# A nanobody against a DUF192 domain

The starting design was a nanobody (VHH) that sat across the strands of its target, with CDR2 reaching a neighbouring loop and CDR3 resting against a helix. That target was a DUF192 domain-containing protein from Acidimicrobiales, possibly just one domain of it.

Target sequence: MALVPWLVRNGDVLASVETAATHRERRRGLIGRDPLDGVLRMRARSVHTFGMRVPIDVVTCVPTGASGYRVARVLTVVPRRVTRPSLTASVVFEAEAGSFRRWDVRAGDRLEVRGDD

Starting nanobody: EVQLVESGGGLVQPGGSLRLSCAASDYTSSIRITGWYRQAPGKGREFVAAINRSGNALYADSVKGRFTISRDNSKNTVYLQMNSLRAEDTAVYYCAASTYDNPKFSYWGQGTQVTVSS

Modelled complex:
């Protein structure tokens, strides 16, 4: 049985979380991965989509503790783009395009990752 | 419309086991996350466990190691195996679901009573 962390907002369970922990994983993001049933978390101030074939959704966050985050921006990024680096938002969640809209994630939201042991 | 029906509740002694089932209607391809919540008398509704389409699970700390959530895609059913039951697990257990079009847990079953008593 695989236990993974989950992205939660105000008690609402949004998605399971995979973490890109290595430098290579952070550089690649969703490139070459199978479709996610959740979100990909990485420490990053900028996201690129070179090598992607479809748009992705990106949420940039400011960490607010060990497992807490405040949403700074919610973006849909088309292929072959690089986002502007952020001075304050140092964590990114990536998902299939449309995901964060469907989950009604907005700038200013407070998110938590539970089960992140 | 997603319809959820819980079953499997009952009376059990401390240390015993029960298996709850949550059957979904014909629109299971729209369900993203199925979860279990519980409500004890005089208390608010408490998260218990959730599972996504890939089988990844989340548990409340109070039930980790004792409860297991699983899904059977062929039957459109999610199960909650509850082992090592304690008196504090006594509650009405509700199945809930979120969908692509409605991401909050907007669909709820009617609840099934679990009573743990010696």
């Amino acid at each position: 049985m695989a236990l993974v962390p989950w992205l939660v907002r105000n008690g609402d369970v949004l998605a399971s979380v995979e973490t890109a922990a290595t430098h290579r994983e952070r550089r690649r993001g969703l490139i070459g991965r199978d479709p996610l049933d959740g979100v990909l978390r990485m420490r990053a101030r900028s996201v690129h989509t070179f090598g992607m074939r479809v748009p992705i959704d990106v949420v940039t966050c400011v960490p607010t503790g060990a497992s807490g985050y405040r949403v700074a921006r919610v973006l849909t990024v088309v292929p072959r783009r690089v986002t502007r680096p952020s001075l304050t938002a140092s964590v990114v969640f990536e998902a299939e395009a449309g995901s964060f809209r469907r989950w009604d994630v907005r700038a200013g939201d407070r998110l938590e990752v539970r089960g992140d042991d | 419309e997603v319809q959820l029906v819980e079953s499997g509740g009952g009376l059990v002694q401390p240390g015993g086991s029960l298996r709850l089932s949550c059957a979904a209607s014909d629109y299971t391809s729209s369900i993203r996350i199925t979860g279990w919540y519980r409500q004890a008398p005089g208390k608010g509704r408490e998260f218990v466990a959730a599972i996504n389409r890939s089988g990844n699970a989340l548990y409340a700390d109070s039930v980790k190691g004792r409860f297991t959530i699983s899904r059977d895609n062929s039957k459109n059913t999610v199960y909650l195996q509850m082992n090592s039951l304690r008196a504090e697990d006594t509650a009405v257990y509700y199945c809930a679901a979120s969908t692509y079009d409605n991401p909050k847990f907007s669909y709820w079953g009617q609840g099934t009573q679990v009573t743990v008593s010696s």

All structures and binding effects here were computed, not measured, and they may be mistaken. Residues are numbered sequentially along each chain, not by an antibody scheme.

On the strands, the binder's I33, F47 and L58 covered the target's W6 and V13. The binder's R32 hydrogen-bonded to the backbone of target L14, and its N52 to target S16. Binder R53 and S54 held the loop at target D37, while binder Y100 and P103 leaned on the helix carrying target R102 and W103.

Every change below was made in the binder. Each variant was built on and compared with the best design up to that point, called the reference.

## CDR2 and its surroundings

The first variant, S54A/L58F/P103F, had a strongly negative predicted effect. Binder S54 had hydrogen-bonded to target D37, L58 had covered target W6 and V13, and P103 had touched the helix. Alanine removed a hydroxyl and the phenylalanines added bulk, but the complex could not be modelled reliably enough to tell which mattered.

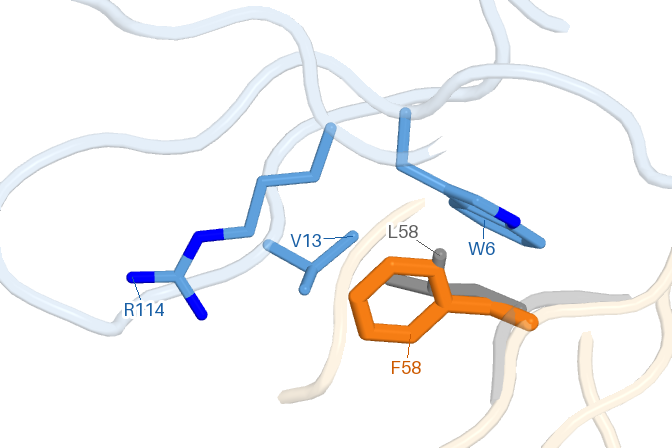
L58F beside target W6, V13 and R114, with the old side chain in gray, the new one in orange and target residues in blue. Each close-up shows one of several predicted models, with close polar atoms joined by dashes; some don't hold up in repeat predictions, and the text doesn't count them.

For S54N/N56S, the predicted effect was negative. This swap within CDR2 lengthened the side chain at target D37 and shortened the one against target V4. Both stayed polar, so geometry may have been the difficulty, though no dependable pose emerged to show it.

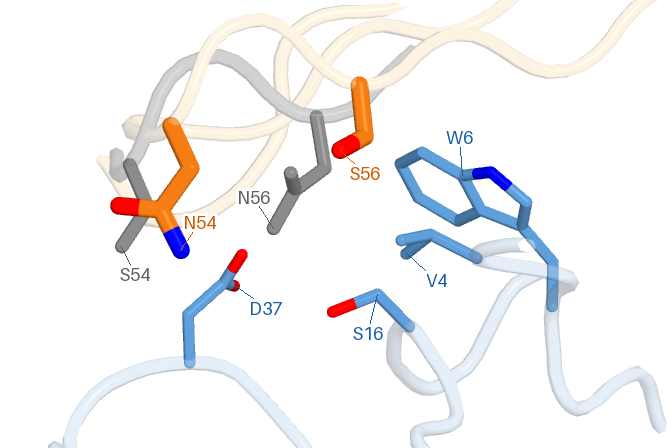
S54N and N56S with target V4, W6, S16 and D37.

R32V/P103V gave a large negative predicted effect, again with an uncertain placement. Binder R32, in CDR1, had reached both the backbone of target L14 and the ring of target W103. Valine is short and has no side-chain donor, which offered one possible reason, but the proline at the helix had been replaced too.

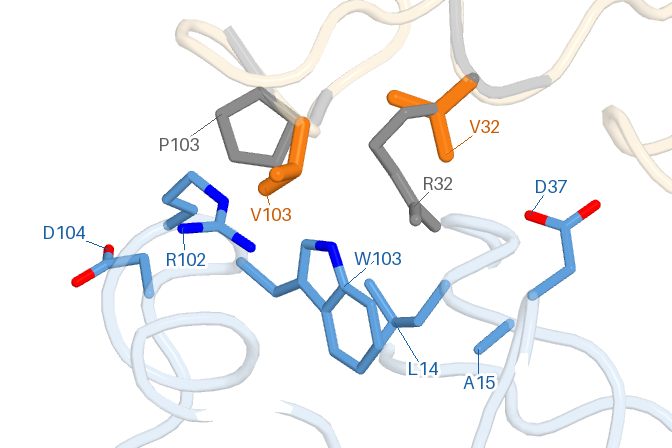
R32V and P103V, laid onto the earlier pose, near target L14, R102 and W103.

With L58F alone, the predicted effect was positive, and this variant became the reference. Phenylalanine kept leucine's contacts with target W6 and V13 and extended them to V8 and R114. A broad, flat ring probably covered this largely nonpolar patch more fully. Elsewhere, binder Y100 gained a backbone hydrogen bond to target R102. The first variant's decline therefore seemed to involve its other changes.

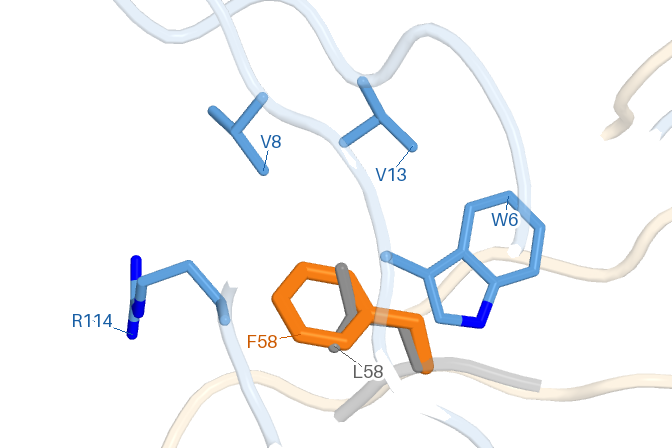
L58F with target W6, V8, V13 and R114.

## The rim of the strand patch

I33T/I51H/Y100G was strongly negative in the prediction. Binder I33 had rested on target W6, I51 had only grazed it, and Y100 had hydrogen-bonded to target D37 as well as R102. Threonine offered less nonpolar surface, and glycine removed the tyrosine side chain while loosening CDR3. Either could have hurt, but there was no trustworthy pose to inspect.

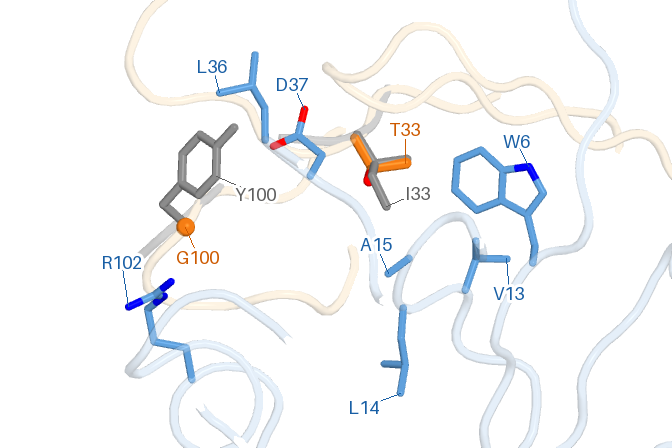
I33T and Y100G, laid onto the earlier pose, with target W6, V13, D37 and R102.

Next came R32N/R53Y/P103E, whose predicted effect was also heavily negative. Binder R32 had bridged target L14 and W103, R53 had bonded through its backbone to target D37, and P103 had met the helix. Removing arginines and adding a glutamate might have suited the nearby target aspartates poorly, although the placement was too uncertain to confirm that.

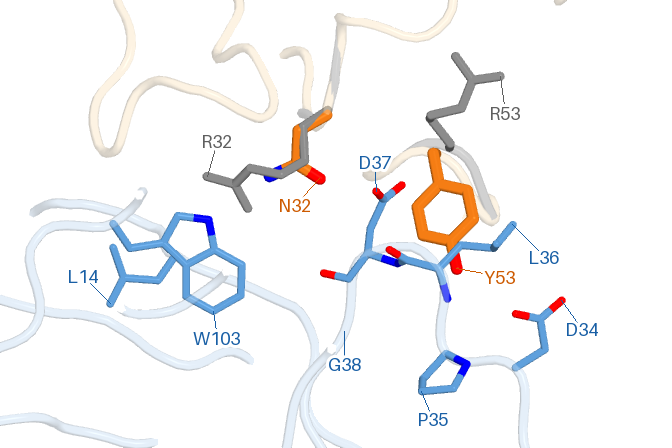
R32N and R53Y, laid onto the earlier pose, near target L14, D37 and W103.

## The helix and the outer loops

P103H, in CDR3, had an essentially neutral predicted effect and was not kept. Like proline, histidine lay against target R102 and W103, and it added a hydrogen bond to target R9. The site evidently accepted a small polar ring, but the extra bond brought no clear benefit.

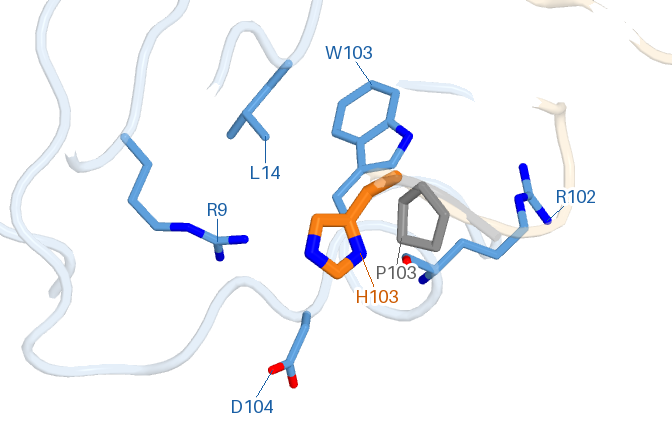
P103H with target R9, R102 and W103.

The prediction was neutral for R32F/G55S/A57L too, so the reference stayed. Binder F32 gave up the hydrogen bond to target L14 but lay against target W103 and D37. S55 touched target M1, and L57 added backbone pairing with target V4. Against that, binder R53 lost its bond to target D37, and binder K104 came near the like-charged target R9. Gains and losses may have cancelled. In this combination, at least, arginine at position 32 was dispensable.

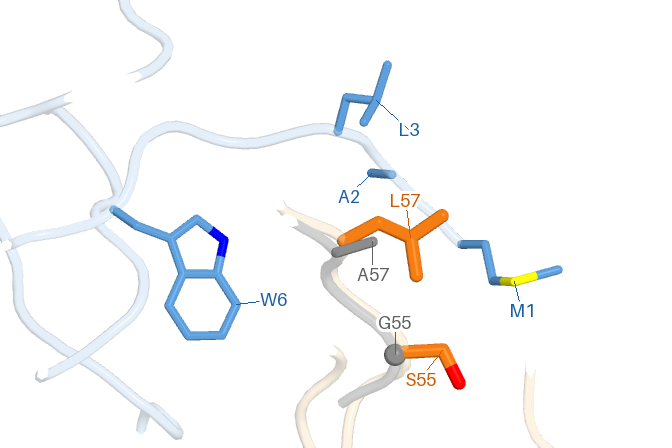
G55S and A57L beside target M1, A2, L3 and W6.

## CDR3 and the strand edge

S54R/S98K produced a positive predicted effect and became the reference. Binder S98 had made no lasting contact, whereas lysine reached far enough to form a salt bridge with target D12 and a hydrogen bond to the backbone of V13. Binder R54 settled against target D37, which serine by then only brushed, and binder F105 came onto target V13. CDR2 gave up some contacts with target D37 and A2. The lysine's charge pairing was an appealing explanation, but it was not tested apart from the arginine.

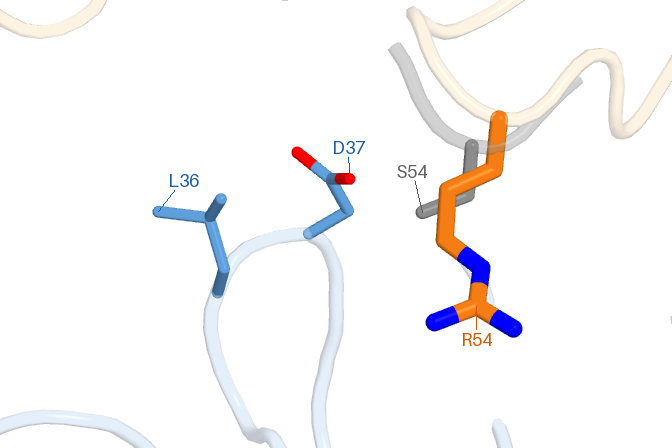
S54R next to target L36 and D37.

R32N/N102E/P103Y had a sharply negative predicted effect. Binder N32 bonded to the backbone of target D37, giving up arginine's contacts with L14 and W103. Binder E102 hardly met the target, and Y103 lay on target W103 as proline had. Although new hydrogen bonds appeared elsewhere, binder K98 lost its links to target D12 and V13, and Y100 its bond to target R102. That rearrangement of CDR3 may have cost more than it returned.

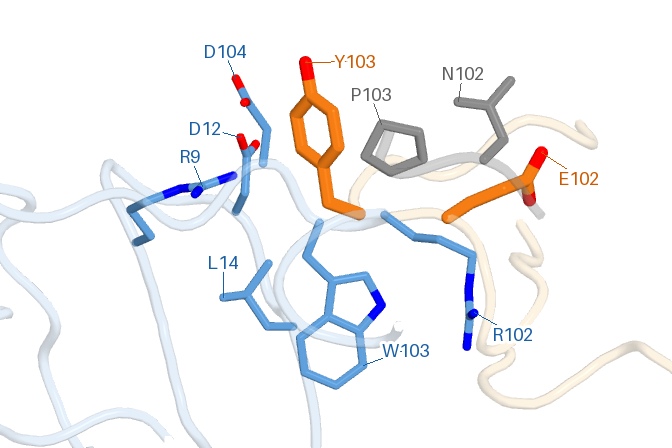
N102E and P103Y with target R9, D12, R102 and W103.

The predicted effect of I33M/N52R/F105G was strongly negative, and the pose was unreliable. Binder I33 had covered target W6 and V13, N52 had sat on W6 while bonding to target S16, and F105 had covered V13. A long arginine might have crowded the site, and glycine left nothing to replace the ring, but the changes could not be separated.

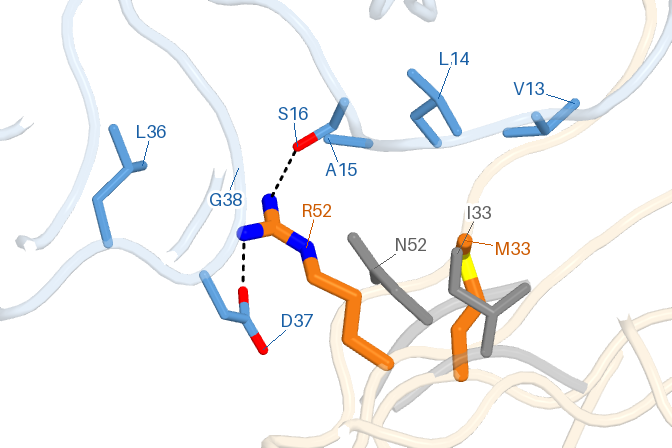
I33M and N52R near target V13, A15, S16 and D37.

I51Y made no appreciable predicted difference and was dropped. Isoleucine at this CDR2 position had no persistent target contact, and tyrosine only skimmed target W6. Binder A50 gained contact with W6 and binder N56 a hydrogen bond to target S16, without a net advantage.

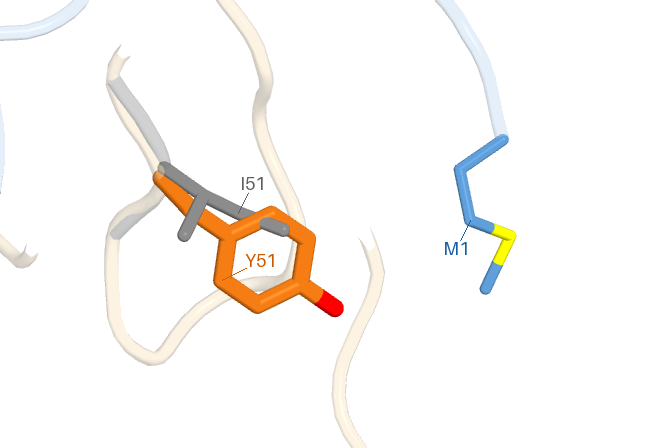
I51Y with target M1.

For G55V/K98D, the predicted effect came out negative. Binder V55 made fuller contact with target M1 than glycine had. Aspartate at 98, however, lost the salt bridge to target D12 and the bond to V13, and binder K104 approached target R9. A short acidic side chain facing another acid was a plausible cause, though valine might also have strained CDR2.

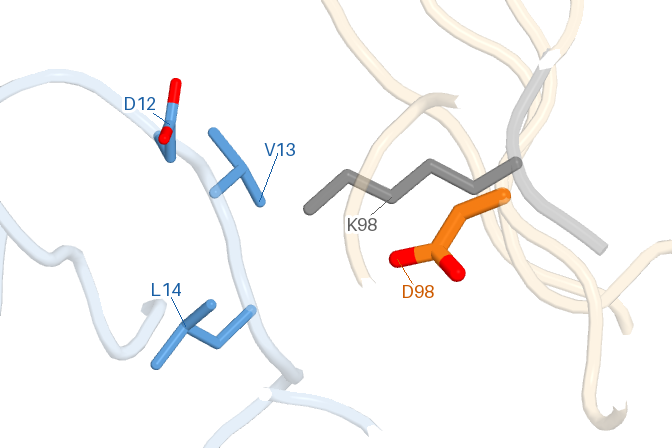
K98D with target D12, V13 and L14.

G55Q/F105I was markedly negative in the prediction. Binder Q55, like glycine, scarcely reached target M1, while I105 lost the contact that phenylalanine had made with target V13. The missing ring was the visible difference, but a cost from replacing the flexible glycine could not be excluded.

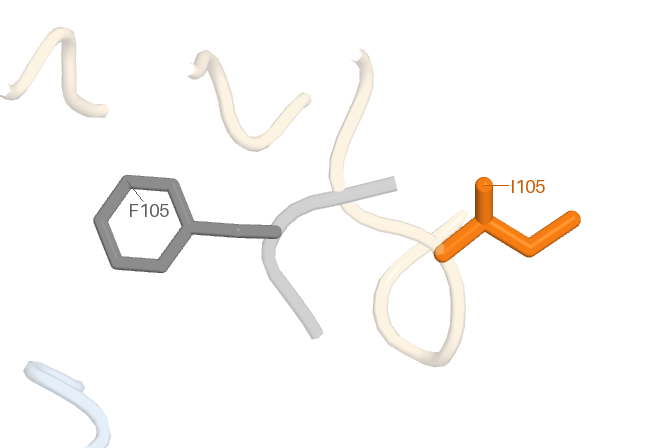
F105I, with the old binder laid onto the new pose and no target residue close enough to be drawn.

## The helix and the CDR2 contacts

S29F/N52D/P103H had a positive predicted effect and took over as the reference. Position 29, in CDR1, stayed clear of the target, and binder D52 kept asparagine's contacts with target W6 and S16. Where proline had touched only target W103, histidine also met R102 and D104 and hydrogen-bonded to the backbone of R102. Binder N56 and A57 gained hydrogen bonds to target S16 and W6, respectively. Since P103H alone had been neutral earlier, any benefit from it probably depended on the changes around it.

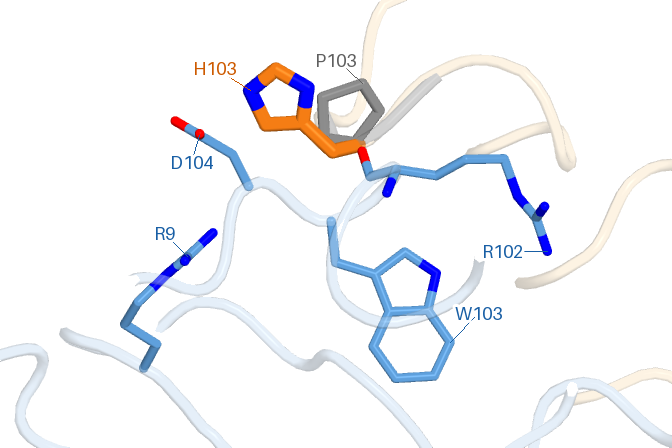
P103H among target R9, R102, W103 and D104.

With A57W/H103Y, the predicted effect was strongly negative, and the reference stood. Binder W57 kept the backbone bond to target W6 and added contact with target L3. Binder Y103 stayed on the helix but lost the hydrogen bond to target R102 and the contact with D104. Binder I33 also left target V13, and N56 left target S16. The larger rings may have pushed the binder out of its fit, though neither was tested alone.

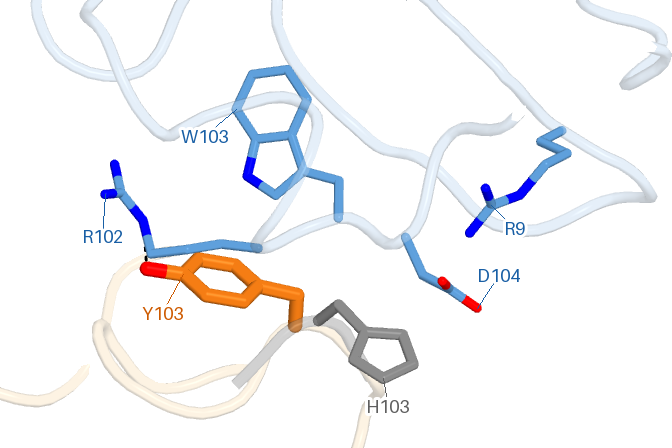
H103Y among target R9, R102, W103 and D104.

## What this target asks of a binder

The best design carried S29F/N52D/S54R/L58F/S98K/P103H. Its predicted binding was far better than the start's, with moderate confidence in the modelled interface.

Final nanobody: EVQLVESGGGLVQPGGSLRLSCAASDYTFSIRITGWYRQAPGKGREFVAAIDRRGNAFYADSVKGRFTISRDNSKNTVYLQMNSLRAEDTAVYYCAAKTYDNHKFSYWGQGTQVTVSS

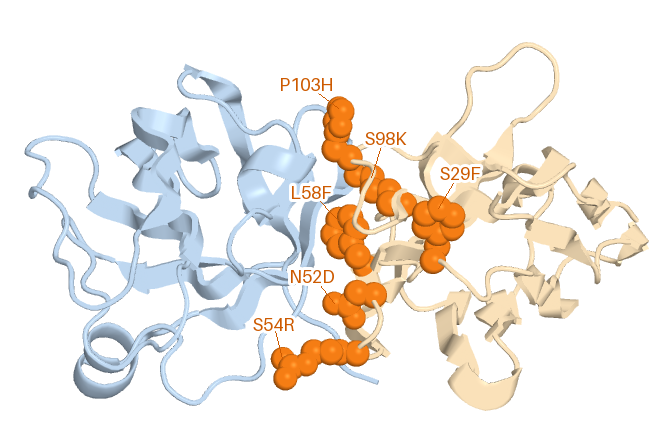
The whole final complex, with the target in pale blue, the binder in pale orange and the side chains that differ from the start as orange spheres.

The predictions favored nonpolar cover over target W6, V8 and V13. Phenylalanine at binder position 58 had the clearest support, as the only change that helped on its own, and binder I33, F47 and F105 completed the patch.

Around it, they favored well-placed polar groups and complementary charges. Binder K98 paired with target D12, binder D61 with target R114, and binder D52 and N56 bonded to target S16. Binder R54 ended up against target L36 in the acidic loop. At the helix, the best design had Y100 and a compact, hydrogen-bonding histidine at 103, with a large side chain at 32, arginine or possibly phenylalanine, against target W103.

The predictions argued against an acid at binder position 98, losing the ring at 100 or 105, a short side chain at 32, and phenylalanine or tyrosine at 103. Each of those warnings came from combined changes and remains tentative. Extra contact with the target's N-terminal residues never came with a predicted gain.